# Shaping a minibinder for an IrrE N-terminal-like domain

An arginine stands among the acidic side chains of one helix in our target, an IrrE N-terminal-like domain-containing protein from Candidatus Saccharibacteria. What should a 68-residue minibinder place against such a surface? Every structure and effect described here is computed rather than measured.

Target: MSSLIHKLKTTHPDIAFVQGEEFLWSPSNRTIFYNPEAPQASLLLLHEFSHSVLDHHTYNRDVELIAMESAAWEHAATLAEKYAVRFNDDVVQDHLDTYREWLHARSLCPECTANGYQTTTNTYQCPACLHQWRVNEARICALRRYKVQTPTR

Starting binder: SDEIRKIFRRIEKKFLKYMKELEDRIDEAKKNGDPDAFGFAVFLLLIVQRFYQFFRQFRKKIRKILKR

That arginine is the target's Arg100. The binder's first helix passes it and reaches Glu64, while its second runs from the target's Val63 to Asp90. Each candidate is compared with the parent sequence, the best design so far. Changes always refer to binder residues.

## 1. Positions 12, 23 and 52

What does Glu12→Arg + Glu23→Arg + Tyr52→Leu do?

Prediction: It is expected to reduce affinity sharply. No reliable pose emerges. Glu12 lay near the target's like-charged Asp90, but Glu23 hydrogen-bonded to Ser70 and Tyr52 rested on Gln93 and Arg100. Losing either contact could matter.

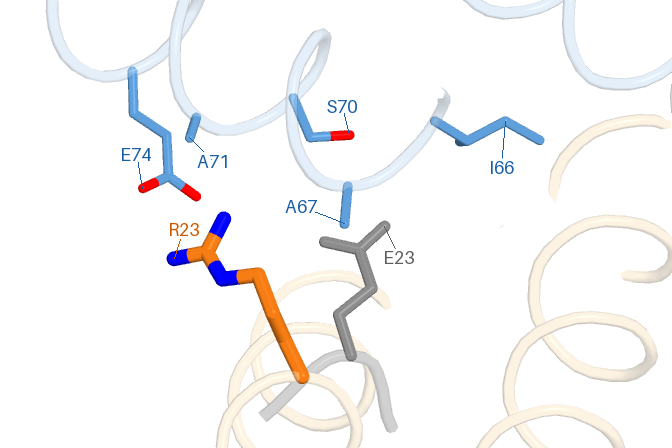
Glu23→Arg near target Ser70 and Glu74, with the old side chain gray, the new orange and target residues blue. The close-ups each come from a single predicted structure, whose polar contacts are dashed; the description keeps to bonds found in a majority of the models.

## 2. Position 53

How does Gln53→Val fare alone?

Prediction: Valine is expected to enhance affinity. Glutamine only grazed the target's Asp97, Arg100 and Glu101. Valine packs against all three, probably using their nonpolar stems, although binder Leu46 loses contact with Asn115. Val53 is carried forward.

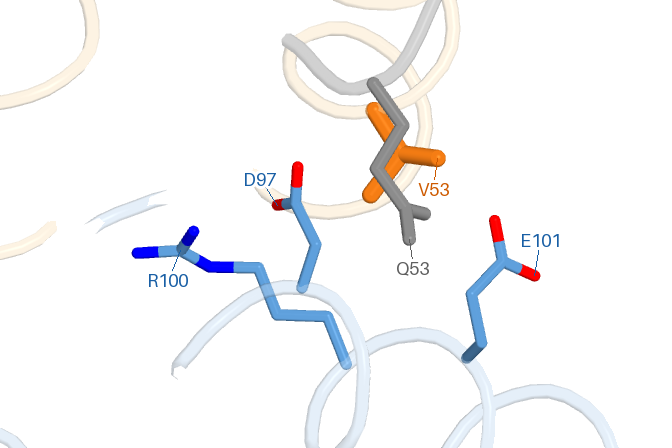
Gln53→Val beside target Asp97, Arg100 and Glu101.

## 3. Positions 19, 30 and 46

What follows from Met19→Glu + Lys30→Ile + Leu46→Val?

Prediction: Expected affinity is about the same. The binder docks differently: position 19 leaves the target's Arg100, position 30 loses its salt bridge to Glu64, and position 46 trades Leu103 for Asn115. The parent sequence stays.

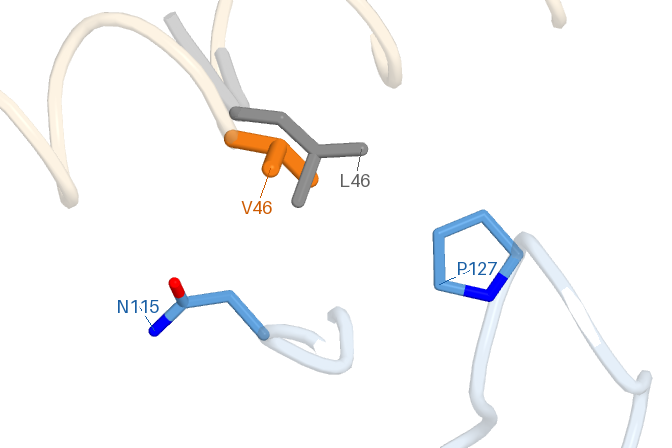
Leu46→Val near target Asn115 and Pro127, with the old binder overlaid on the new pose.

## 4. Positions 42 and 60

Is there room for Val42→Phe + Lys60→Arg?

Prediction: The pair is expected to reduce affinity. In a shifted pose, position 42 moves from the target's Val63 to Tyr117 and Pro127, and position 60 bridges Asp97 and Glu101 instead of Asp94. Binder Val53 loses Glu101. The larger side chains may displace the helix.

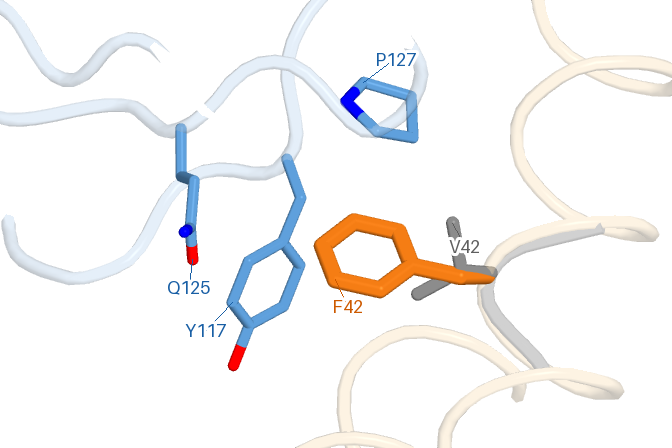
Val42→Phe near target Tyr117 and Pro127, with the old binder overlaid on the new pose.

## 5. Positions 12, 30 and 46

What about Glu12→Asp + Lys30→Pro + Leu46→Phe?

Prediction: Reduced affinity is expected. The binder resettles, with Asp12 bridging the target's Arg100 and Phe46 on Pro127 rather than Leu103. Pro30 gives up the Glu64 salt bridge and may also disturb its helix.

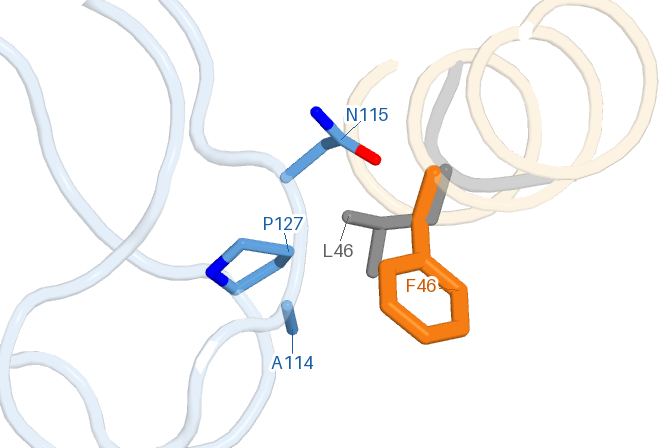
Leu46→Phe near target Asn115 and Pro127, with the old binder overlaid on the new pose.

## 6. Positions 30, 42 and 52

Where does Lys30→Glu + Val42→Ala + Tyr52→Phe lead?

Prediction: Affinity is expected to change little. In a different pose, these positions exchange their contacts with the target's Glu64, Val63, Gln93 and Arg100 for faint ones with Tyr117, Pro127 and Leu103. The contacts do not explain the tie, and nothing is kept.

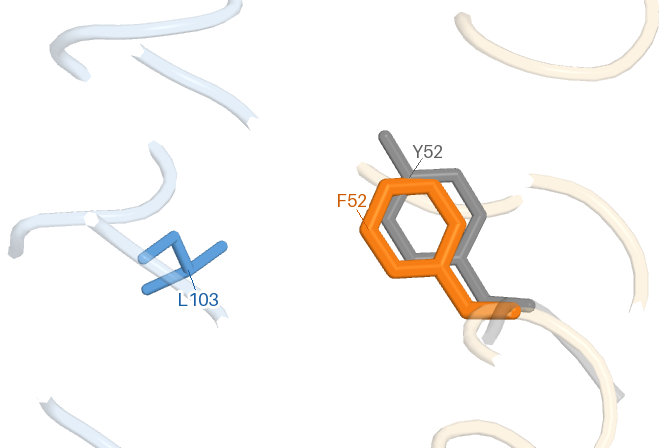
Tyr52→Phe near target Leu103, with the old binder overlaid on the new pose.

## 7. Positions 12 and 49

How does the target receive Glu12→Tyr + Gln49→Glu?

Prediction: Together they are expected to reduce affinity. Tyr12 removes a negative charge near the target's Asp90 and lies on Arg100, but the binder is repositioned. Position 49, formerly against Arg100, now only skims Asn115 and Gly116.

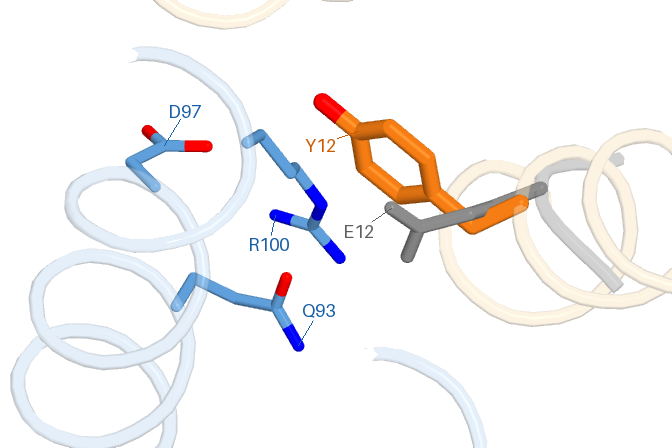
Glu12→Tyr near target Gln93, Asp97 and Arg100, with the old binder overlaid on the new pose.

## 8. Positions 16 and 52

What comes of two amides, Leu16→Gln + Tyr52→Gln?

Prediction: We expect reduced affinity. Gln16 hydrogen-bonds to the target's Asp89 and Gln52 to Arg100. However, position 52 loses Gln93, and binder Met19 leaves Arg100. Exposed hydrogen bonds compete with water and may not repay the lost packing.

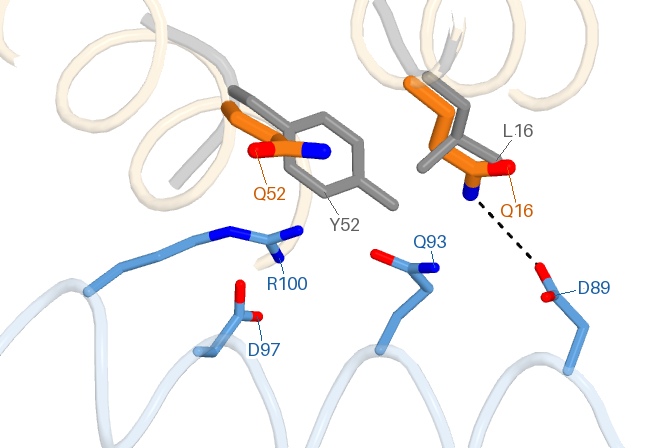
Leu16→Gln + Tyr52→Gln near target Asp89, Gln93 and Arg100.

## 9. Positions 23, 39 and 46

What happens with Glu23→Arg + Gly39→Pro + Leu46→Gly?

Prediction: A large reduction in affinity is expected. The complex has no dependable arrangement. Glu23 and Gly39 made little or no target contact, whereas Leu46 covered the target's Leu103. Removing that side chain, or destabilizing the second helix with proline and glycine, could be responsible.

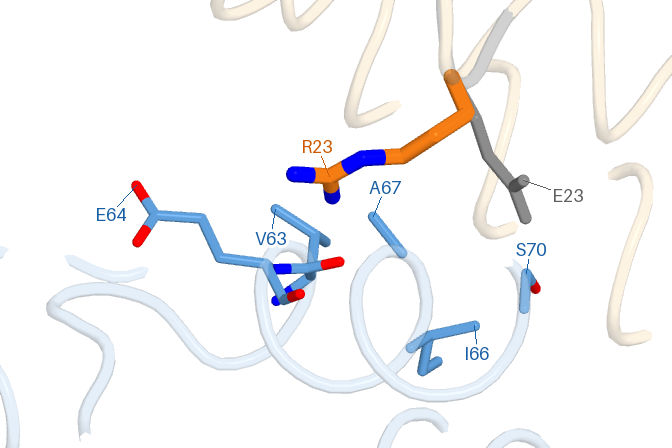
Glu23→Arg near target Ala67 and Ser70, with the variant overlaid on the earlier pose.

## 10. Positions 16, 46 and 49

And Leu16→Lys + Leu46→Val + Gln49→Gly?

Prediction: This candidate is expected to enhance affinity. Where leucine brushed the target's Gln93, Lys16 packs against it and bridges Asp89. Val46 keeps Leu103 and adds His104, Gly49 largely releases Arg100, and binder Phe43 gains Asn115. Smaller side chains may let the helix seat better, though no change is isolated. All three are kept.

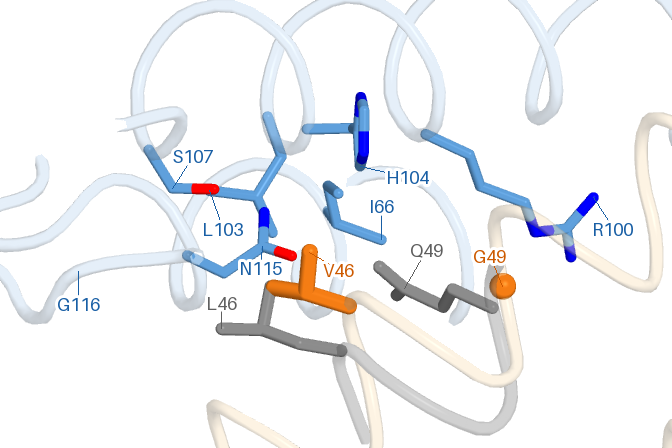
Leu46→Val + Gln49→Gly near target Arg100, Leu103 and His104.

## 11. Positions 26 and 47

What is the effect of Ile26→Leu + Ile47→Trp?

Prediction: Affinity is expected to fall. Both positions make fuller contact: Leu26 with the target's Val63, and Trp47 with His104 and Asn115, including a hydrogen bond to the latter. Yet binder Phe43 loses Asn115, so tryptophan may be crowding its neighbor.

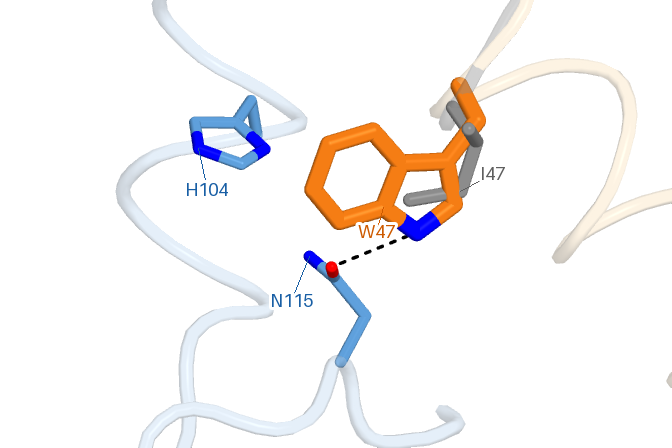
Ile47→Trp beside target His104 and Asn115.

## 12. Positions 50 and 53

What should we make of Arg50→Leu + Val53→Gly?

Prediction: They are expected to reduce affinity greatly. No convincing pose remains. Arg50 bridged the target's Glu101 and lay on His104, while Val53 packed against Asp97, Arg100 and Glu101. Glycine offers no side chain to replace that packing.

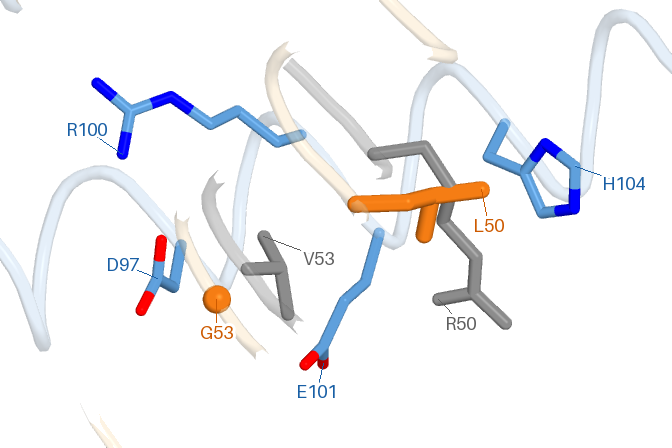
Arg50→Leu + Val53→Gly near target Asp97, Arg100, Glu101 and His104.

## 13. Positions 19 and 43

How does Met19→Glu + Phe43→Ile compare?

Prediction: Enhanced affinity is expected. Glu19 turns packing on the target's Arg100 into a salt bridge. Ile43 extends contact from Asn115 to Gly116, Tyr117 and Pro127, suggesting that a branched side chain fits there better than a ring. Either could supply the gain, and both are carried forward.

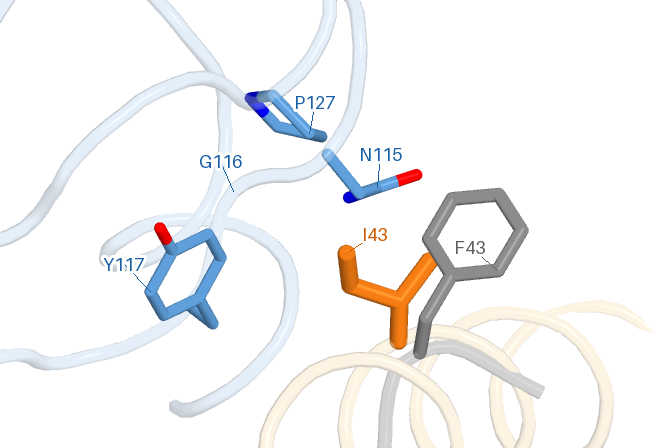
Phe43→Ile against target Asn115, Gly116, Tyr117 and Pro127.

## 14. Positions 19, 23 and 60

What does Glu19→Leu + Glu23→Asp + Lys60→Glu bring?

Prediction: It is expected to leave affinity roughly unchanged. Salt bridges to the target's Arg100 and Asp94 disappear, along with a faint Ser70 contact. Those bridges seem dispensable, hinting that Ile43 mattered more in candidate 13. The parent sequence stands.

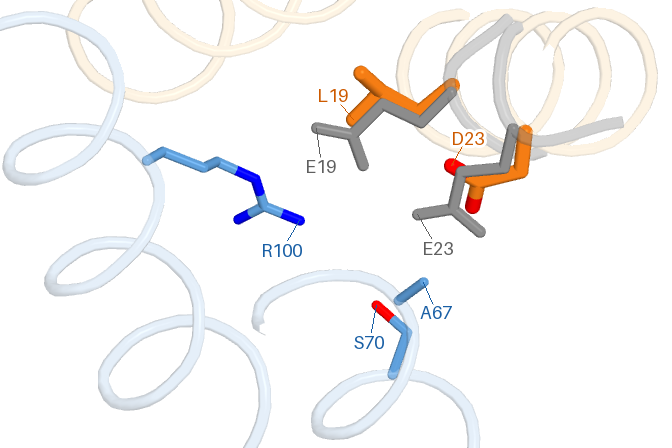
Glu19→Leu + Glu23→Asp near target Ala67, Ser70 and Arg100.

## 15. Position 56

What does a single charge reversal, Arg56→Asp, do?

Prediction: This change is expected to reduce affinity steeply. Arginine bridged the target's Asp90, Asp94 and Asp97 and packed on Gln93. Aspartate instead brings a like charge near Asp97, and the binder docks differently. Lost attraction and added repulsion probably both contribute.

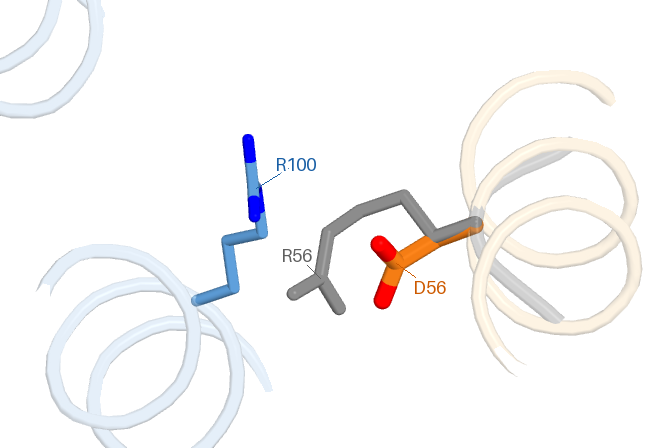
Arg56→Asp with target Arg100, the old binder overlaid on the new pose.

## 16. Positions 16 and 50

How do two rings, Lys16→Phe + Arg50→Phe, behave?

Prediction: Greatly reduced affinity is expected. The salt bridges to the target's Asp89 and Glu101 vanish. In a new pose, Phe16 sits on Val63, Ile66 and Leu103, while Phe50 has no lasting partner. The hydrophobic patch may draw Phe16 into a poorer arrangement.

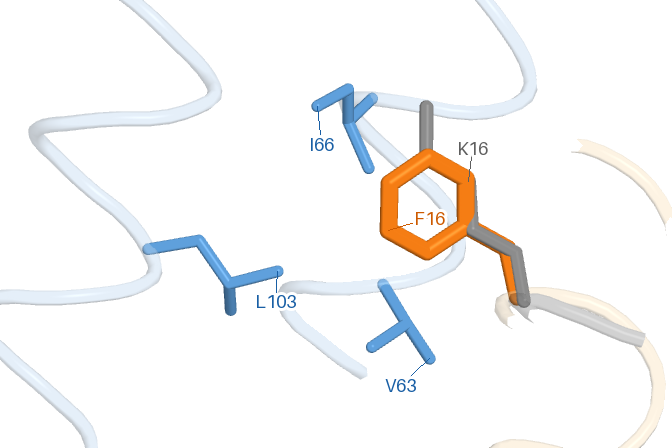
Lys16→Phe near target Val63, Ile66 and Leu103, with the old binder overlaid on the new pose.

## 17. Position 50

What about Arg50→Ser by itself?

Prediction: No appreciable change in affinity is expected. Serine drops the bridge to the target's Glu101 and scarcely reaches His104. Losing arginine therefore seems insufficient to explain candidates 12 and 16. Their other changes, or a hydrophobic residue at 50, are likelier causes. The parent sequence keeps Arg50.

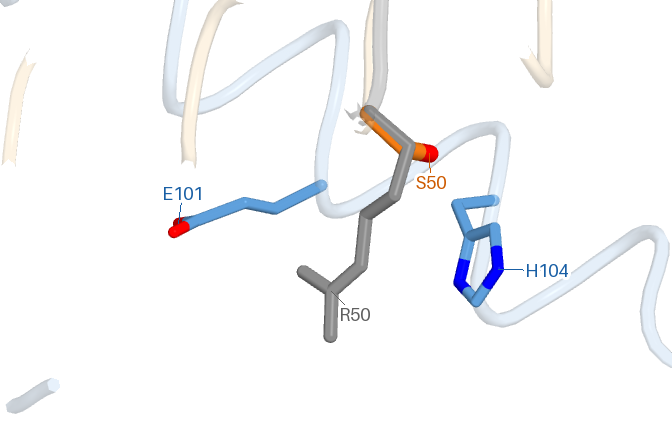
Arg50→Ser near target Glu101 and His104.

## 18. Positions 56, 59 and 60

What results from Arg56→Leu + Arg59→Lys + Lys60→His?

Prediction: The set is expected to reduce affinity severely. No trustworthy pose is found. These positions formed salt bridges with the target's Asp90, Asp94 and Asp97. Lys59 preserves charge and candidate 14 tolerated losing Lys60, so losing Arg56 is the leading suspect.

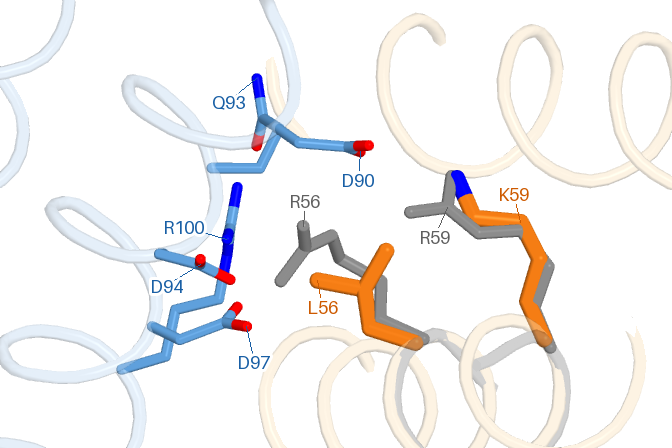
Arg56→Leu + Arg59→Lys near target Asp90, Asp94 and Asp97, with the variant overlaid on the earlier pose.

## What this target wants

The best design is candidate 13, which carries Leu16→Lys + Met19→Glu + Phe43→Ile + Leu46→Val + Gln49→Gly + Gln53→Val. Its interface is confidently modelled, and its expected affinity is far above that of the starting binder.

Final binder: SDEIRKIFRRIEKKFKKYEKELEDRIDEAKKNGDPDAFGFAVILLVIVGRFYVFFRQFRKKIRKILKR

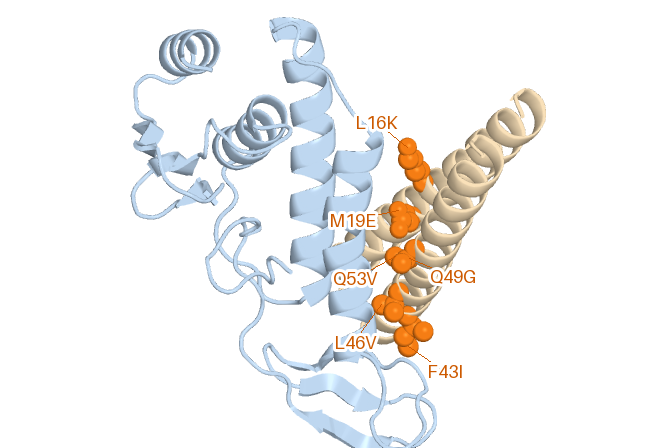
The final complex, with the target pale blue, the binder pale orange and side chains that differ from the start as orange spheres.

The predictions favor positive charge facing the target's aspartates, above all the binder's Arg56, accompanied by Arg59 and Arg63 at Asp90 and Lys16 at Asp89. They also favor compact, branched side chains along the second helix: Val53 against Asp97, Arg100 and Glu101, Val46 on Leu103 and His104, Ile43 on the Asn115–Tyr117 stretch and Pro127, and Val42 on Val63. Tyr52 supplies a broad surface over Gln93 and Arg100, while position 49 can be as small as glycine. The salt bridges from binder positions 19, 50 and 60 appear negotiable.

The clearest thing to avoid is negative charge at 56. Less certainly, since they come with other changes, the predictions disfavor large rings at 16, 42, 46 or 47, glycine at 46 or 53, arginine at 23, and proline at 30 or 39.